# A minibinder interface on a DUF3795 protein

A tryptophan lay beside two leucines in the largely helical binding site of the target, a DUF3795 domain-containing protein from unclassified Theionarchaea. All structures were predicted, and each binding outcome came from computed assessment of the interface, not from measurement.

Target sequence: MKNTYHLLGRCGIYCGTDCEVYKAAHSDDIIVRQETAKALEHELGIEIDPSRLYCEGCQGPEEQMWFECRLCLIRRCGKRQGVTICIECEYYPCQVLQCWLSESQSAPQNIQEIKRIGLDEWIKKKVKRKHRNK

Starting binder, the initial running best: QKEYSEEEILALLQDAREVAEFLLEFFKTNFPENSPASIKYARRYLKRLDTVLKGLIKNFPDFPDEIREARKEMSEFFQ

A model of the two together, with the target as the first chain:
Amino acid sequence: MKNTYHLLGRCGIYCGTDCEVYKAAHSDDIIVRQETAKALEHELGIEIDPSRLYCEGCQGPEEQMWFECRLCLIRRCGKRQGVTICIECEYYPCQVLQCWLSESQSAPQNIQEIKRIGLDEWIKKKVKRKHRNK
Amino acid sequence: QKEYSEEEILALLQDAREVAEFLLEFFKTNFPENSPASIKYARRYLKRLDTVLKGLIKNFPDFPDEIREARKEMSEFFQ
């Protein structure tokens, strides 16, 4: 069986729904890829080649990640701590995570729901919803 | 919830150093030397790291000088 947590970032981002790079990298639609590259170029201020949009998720090998995932302090810390998600960490809630996610809306919302219903139930809902978010 | 030890703070600083080193190598490999866009991106990113490190140091004012030096080196990496 596939790892049910492989698309969950340690920070609370779910790559399948919350990451534009992951979604574009796994889209069959060249227009989605081109539009995502253009949006990233505008946001980041650097040239982005649509053909080099790739990411297999934040829990995987670094050579299969979008370069910003390799720049993520939360991912490096979480890997060193051996946690699946930061709420499992003995230092949680920590100021490193709070500062890092200060601009994210989806990660805090995901964390709040995970705390309420549990990680396993939350992942089940995310896997089932992939066909219903049209 | 556990407070950070000095050992954990040093580990976080090492994580931040590794991230900054990757950033430099990535831009050096993939972009023209001294590209204004690359420099602007790197400065913005390192400022974000510095904000995190300042928060950690603020809560632990008696940390060794090497922690403060590491933070300064990170913030100056693209100056």
């Amino acid at each position: 069986m596939k790892n049910t947590y492989h698309l969950l970032g340690r920070c609370g981002i779910y790559c399948g729904t919350d990451c534009e790079v992951y979604k574009a990298a796994h889209s069959d639609d060249i227009i989605v890829r081109q539009e995502t590259a253009k949006a990233l170029e505008h946001e980041l201020g650097i040239e982005i080649d649509p053909s080099r949009l790739y990411c297999e998720g934040c829990q995987g090998p670094e050579e299969q990640m979008w370069f910003e995932c390799r720049l993520c302090l939360i991912r490096r810390c979480g890997k060193r701590q051996g946690v699946t998600i930061c709420i499992e960490c003995e230092y949680y809630p920590c100021q490193v995570l709070q500062c890092w996610l200060s601009e994210s809306q989806s990660a805090p919302q995901n964390i709040q729901e995970i705390k309420r219903i549990g990680l396993d139930e939350w992942i089940k809902k995310k896997v089932k919803r992939k066909h219903r978010n049209k | 919830q556990k407070e950070y030890s000095e050992e954990e703070i040093l580990a976080l600083l090492q994580d931040a150093r590794e991230v900054a080193e990757f950033l430099l190598e990535f831009f050096k490999t993939n972009f023209p030397e001294n590209s204004p866009a690359s420099i602007k991106y790197a400065r913005r990113y390192l400022k974000r790291l510095d904000t995190v490190l300042k928060g950690l140091i603020k809560n632990f004012p008696d940390f060794p000088d090497e922690i403060r030096e590491a933070r300064k080196e990170m913030s100056e990496f693209f100056q």

Mutated residues belong to the binder, and their contact partners to the target.

## The two contact helices

Round 1 changed glutamate 8 to glutamine, phenylalanine 27 to asparagine, tyrosine 45 to arginine and leucine 56 to tryptophan. Their original partners included Arg80, Ile46, Trp100 and Val96, respectively. Predicted affinity decreased. Arg45 paired with Glu68, but all four earlier contacts faded, probably outweighing that gain.

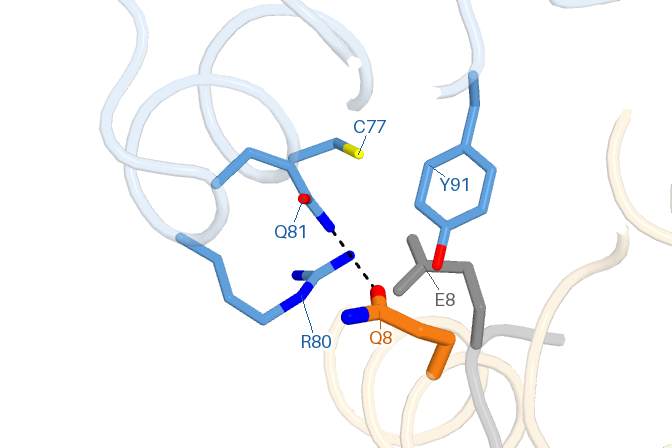
Glutamate 8 (gray) to glutamine (orange), with target Arg80, Gln81 and Tyr91 (blue). The close-ups each come from a single predicted structure, whose polar contacts are dashed; the discussion ignores those that don't recur across predictions.

Round 2 combined lysine 2 to arginine, alanine 16 to methionine, leucine 49 to tyrosine and leucine 56 to isoleucine. Lys2 had bonded to Glu90, Ala16 had grazed Leu73, and the leucines had covered Leu73, Trp100 and Val96. The variant ranked lower. Met16 reached Leu73, but Tyr49 lost Trp100, perhaps a poor exchange of nonpolar surface.

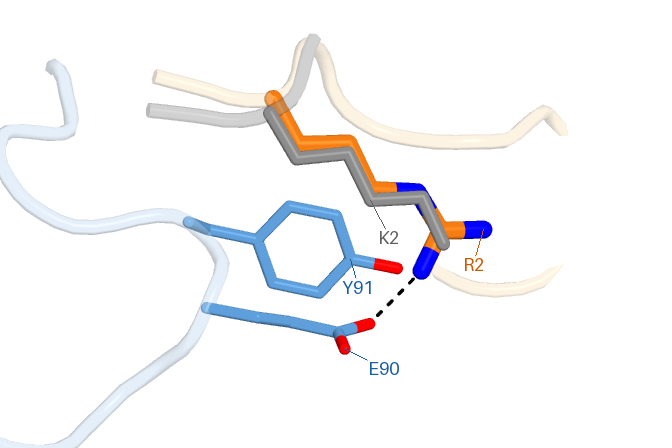
Lysine 2 to arginine, with target Glu90 and Tyr91.

Round 3 changed valine 19 to glutamine and tyrosine 41 to phenylalanine. Val19 had rested against Leu71 and Arg76, while Tyr41 hydrogen-bonded to Glu68. Predicted affinity was far lower. Gln19 bonded to the Leu71 backbone, but burying its amide among leucines, or losing the hydroxyl bond to Glu68, may have cost more.

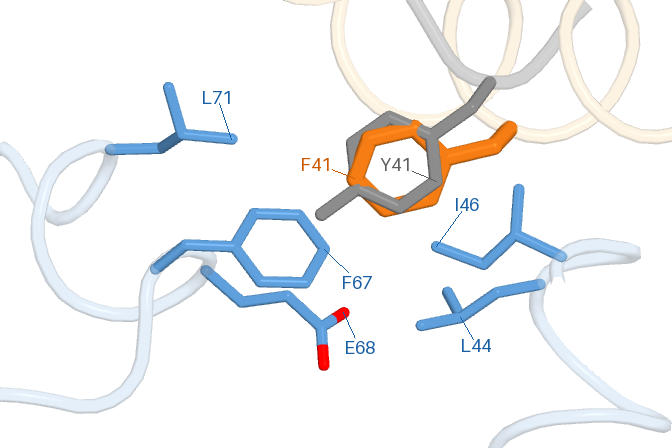
Tyrosine 41 to phenylalanine, with target Leu44, Phe67 and Glu68.

Round 4 paired phenylalanine 31 to arginine with arginine 48 to alanine. Phe31 had touched Ile46 from a loop, and Arg48 had lain against Trp100, bonding to its backbone. This was a much poorer predicted binder. Arg31 found no stable partner and Ala48 scarcely reached Trp100, suggesting two weakened anchors.

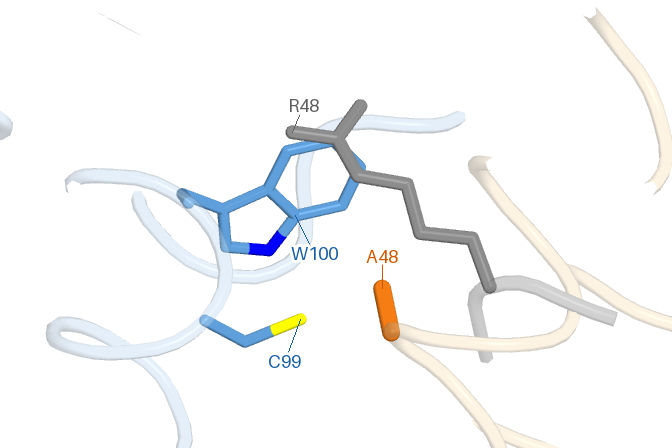
Arginine 48 to alanine, with target Cys99 and Trp100.

Round 5 changed glutamate 8 to aspartate and leucine 56 to glutamine, previously partners of Arg80 and Val96. It ranked lower. Gln56 left Val96, and the shorter Asp8 lost its salt bridge and approached Glu90, possibly adding repulsion.

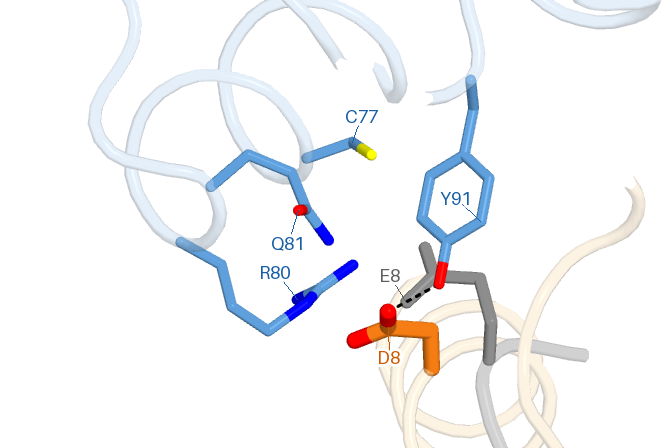
Glutamate 8 to aspartate, with target Arg80, Gln81 and Tyr91.

## The loops and neighbouring helical positions

Round 6 introduced leucine 23 to proline, asparagine 30 to tyrosine, phenylalanine 31 to tyrosine and leucine 56 to serine. The originals had met Leu71, Arg52 (faintly), Ile46 and Val96, respectively. Predicted affinity decreased. Pro23 still touched Leu71 but may have strained helix 1, while Tyr31 lost Ile46.

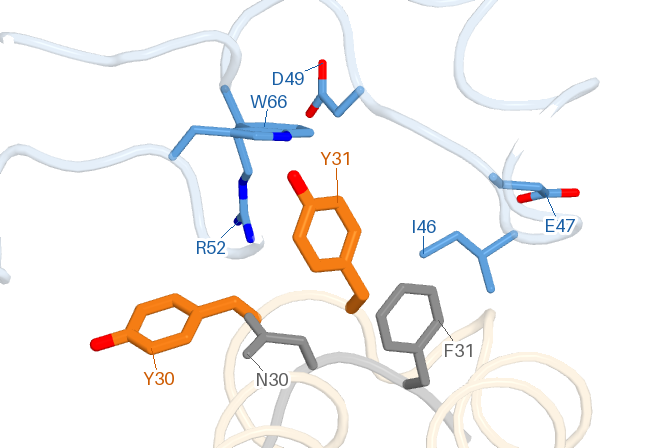
Phenylalanine 31 and asparagine 30 to tyrosine, with target Ile46, Glu47 and Arg52.

Round 7 changed tyrosine 4 to arginine, phenylalanine 31 to arginine, arginine 48 to methionine and glutamate 66 to alanine. Tyr4 had contacted Tyr91 and Cys94, Phe31 and Arg48 had held Ile46 and Trp100, and Glu66 had no partner. The design ranked far lower. Arg4 kept only Tyr91, Arg31 merely brushed Ile46 and Met48 shifted to Cys99, plausibly loosening several regions together.

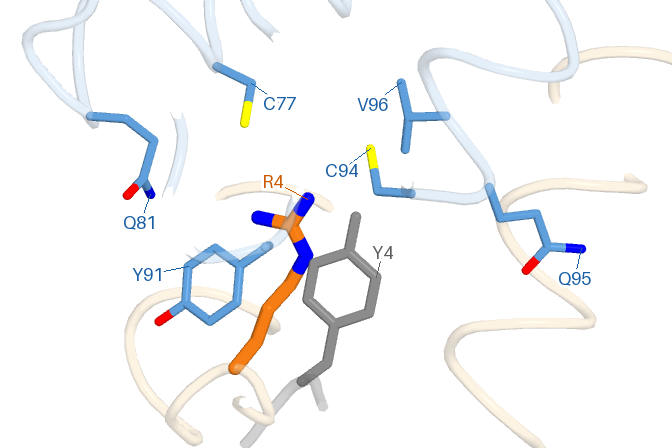
Tyrosine 4 to arginine, with target Tyr91 and Cys94.

## The helical face

Round 8 combined serine 5 to aspartate, aspartate 15 to glutamate, tyrosine 45 to proline and leucine 49 to methionine. Ser5 had been free, Asp15 had paired with Arg80, and Tyr45 and Leu49 had shared Trp100. Predicted affinity decreased sharply. The binder could not be placed reliably, so contacts offered no explanation, though proline may have disrupted helix 2.

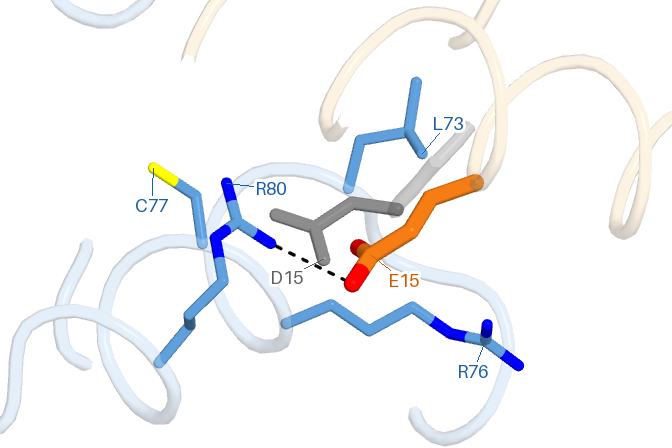
Aspartate 15 to glutamate, with target Arg76 and Arg80.

Round 9 changed alanine 16 to isoleucine and phenylalanine 26 to tyrosine. Ala16 had hardly reached Leu73, and Phe26 had leaned on Phe67. Predicted affinity was higher, and this became the running best. Tyr26 kept Phe67 while Ile16 packed against Leu73, probably filling a hydrophobic gap, although neither mutation was tested alone.

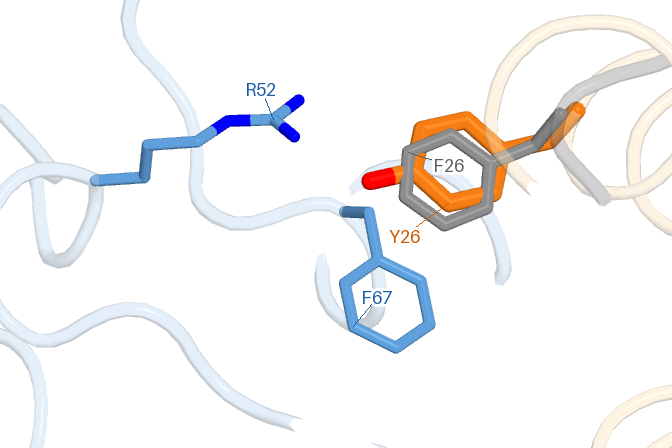
Phenylalanine 26 to tyrosine, with target Arg52 and Phe67.

Round 10 introduced glutamine 1 to asparagine, glutamate 18 to aspartate, phenylalanine 31 to arginine and arginine 48 to lysine. Their respective partners had been Pro93, Arg76, Ile46 and Trp100. It ranked below the new running best. Lys48 still touched Trp100, but two hydrogen bonds to the target backbone, the Arg76 salt bridge and position 31's packing disappeared, and any could have mattered.

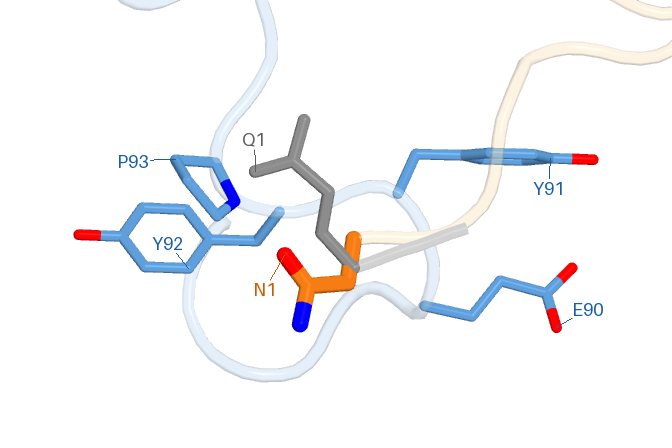
Glutamine 1 to asparagine, with target Tyr91 and Pro93.

Round 11 changed glutamate 8 to aspartate, leucine 12 to serine, tyrosine 26 to phenylalanine and leucine 56 to phenylalanine. Earlier contacts included Arg80, Cys77, Phe67 and, marginally, Val96, in that order. A poorer predicted binder resulted. Asp8 retained the salt bridge this time and both phenylalanines packed, making Ser12's loss of Cys77 a plausible cause.

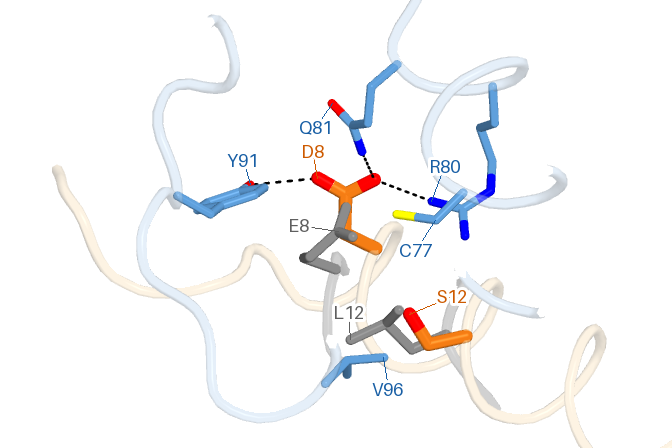
Glutamate 8 to aspartate and leucine 12 to serine, with target Cys77 and Arg80.

Round 12 combined tyrosine 4 to methionine, glutamine 14 to alanine, phenylalanine 27 to histidine and tyrosine 45 to arginine. Tyr4 had touched Tyr91 and Gln14 nothing steadily; Phe27 had spanned Ile46 and Phe67, while Tyr45 bridged Leu71 and Trp100. Predicted affinity was lower. Met4 added Cys94, but His27 disengaged and Arg45 again traded Trp100 and a Leu71 backbone bond for Glu68, suggesting that charge could not replace these rings.

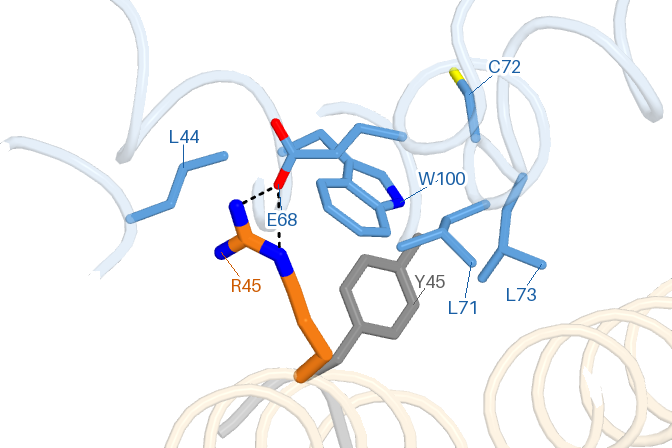
Tyrosine 45 to arginine, with target Glu68, Leu71 and Trp100.

## The N-terminal loop and hydrophobic patches

Round 13 changed glutamine 1 to tyrosine, lysine 2 to phenylalanine, glutamate 3 to glutamine and tyrosine 4 to valine. This segment had bonded to Pro93 and Glu90 and rested on Tyr91. The variant ranked lower. Tyr1 met Cys94 and Gln95, and Phe2 and Val4 touched Tyr91, apparently too little to offset the lost polar bonds.

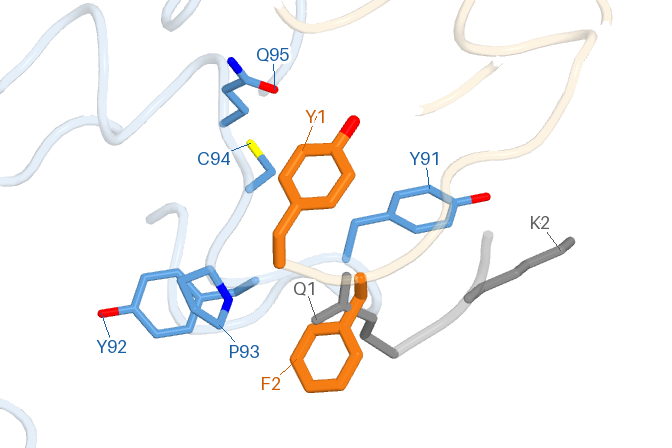
Glutamine 1 to tyrosine and lysine 2 to phenylalanine, with the old binder overlaid on the new pose near target Tyr91, Pro93 and Gln95.

Round 14 paired phenylalanine 31 to tryptophan with valine 52 to glutamate. Phe31 had contacted Ile46, and Val52 had nestled among Leu73, Val96, Cys99 and Trp100. Predicted affinity decreased greatly. Trp31 retained Ile46, whereas Glu52 kept only Cys99, probably because a carboxylate suited that nonpolar pocket poorly.

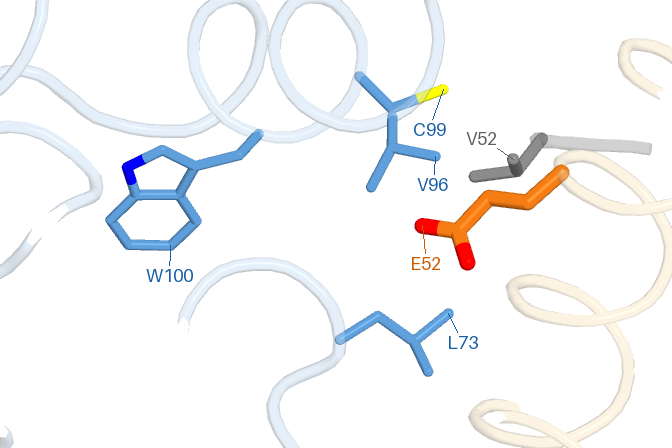
Valine 52 to glutamate, with target Leu73, Val96, Cys99 and Trp100.

Round 15 introduced tyrosine 4 to phenylalanine, leucine 23 to tyrosine, lysine 47 to arginine and phenylalanine 63 to histidine. Tyr4 had touched Tyr91, Leu23 had met Leu71, and the others lacked stable partners. The design ranked higher and became the running best. Phe4 added Cys94 and Val96, Tyr23 kept Leu71, and Arg47 and His63 stayed free. Broader nonpolar packing by Phe4 may have helped, but its effect was not isolated.

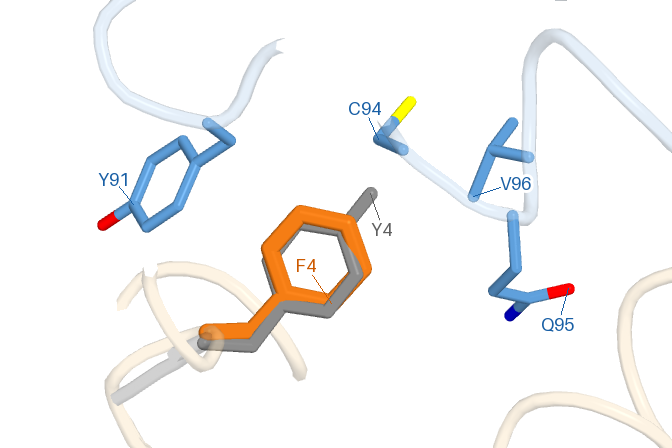
Tyrosine 4 to phenylalanine, with target Tyr91, Cys94 and Val96.

Round 16 changed tyrosine 45 to lysine and valine 52 to leucine. Tyr45 had bridged Leu71 and Trp100, while Val52 touched Leu73 and Val96. This gave a far poorer predicted binder. Lys45 only skimmed Glu68 and Leu52 exchanged Leu73 for Gln95, likely uncovering the site's hydrophobic centre.

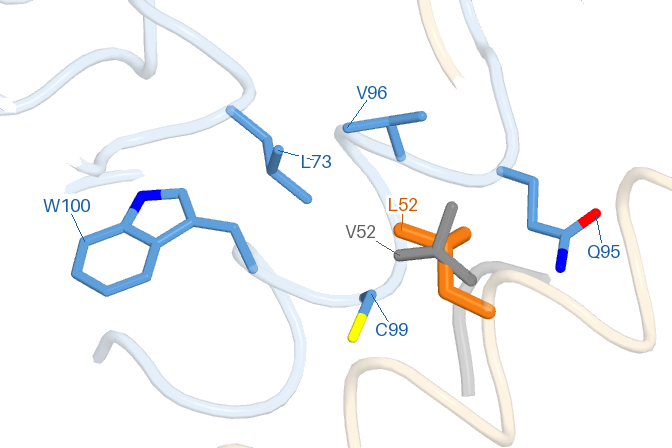
Valine 52 to leucine, with target Leu73, Gln95 and Val96.

Round 17 combined glutamine 1 to asparagine and phenylalanine 31 to arginine, at contacts with Pro93 and Ile46. Predicted affinity was much lower. Asn1 preserved its interactions, but Arg31 had no lasting partner and several helix 1 contacts lapsed, making position 31 the likelier cause.

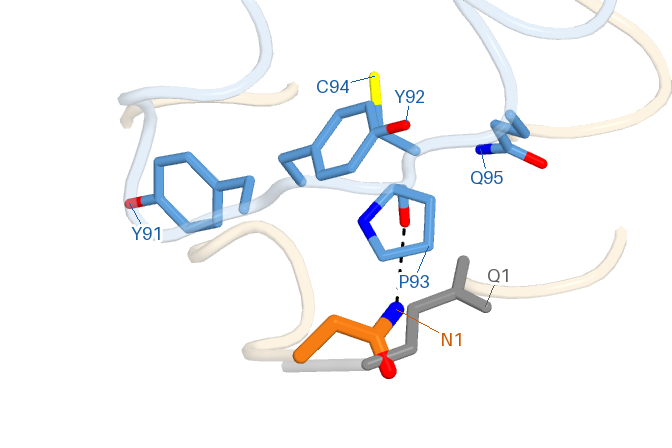
Glutamine 1 to asparagine, with target Pro93 and Cys94.

## The whole interface

The overall best design came from round 15, retained both round 9 mutations and ranked far higher than the start.

Final sequence: QKEFSEEEILALLQDIREVAEFYLEYFKTNFPENSPASIKYARRYLRRLDTVLKGLIKNFPDHPDEIREARKEMSEFFQ

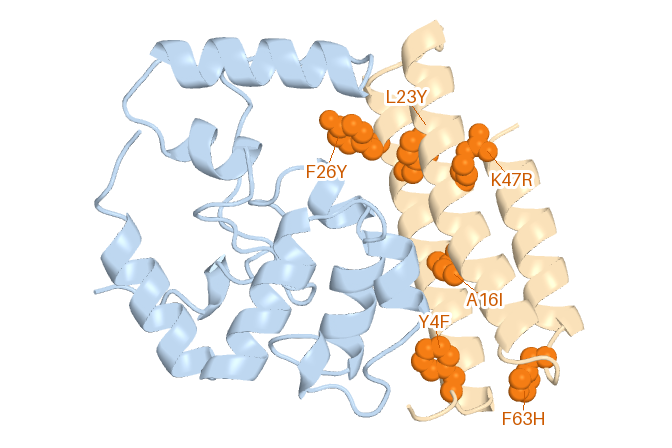
The final complex, with the target pale blue, the binder pale orange and side chains differing from the start as orange spheres.

The predictions favored a hydrophobic centre with polar edges. On binder helix 2, that meant tyrosine at 45 against target Leu71 and Trp100, arginine at 48 bonding to the Trp100 backbone, leucine at 49 and compact valine at 52. Nonpolar binder residues at 12, 16 and 19 covered target Cys77, Leu73 and Leu71, with aromatic rings at 22, 23, 26 and 27 extending the face toward Phe67. Phenylalanines at binder positions 4 and 31 met target Tyr91 and Ile46. Binder acids at 8, 15 and 18 complemented target Arg80 and Arg76, and binder Tyr41 offered a hydroxyl to Glu68.

The predictions disfavored helical prolines, charges at binder positions 31, 45 and 52, and polar replacements at 12, 19 and 27. Because every round combined mutations, these preferences remained inferences.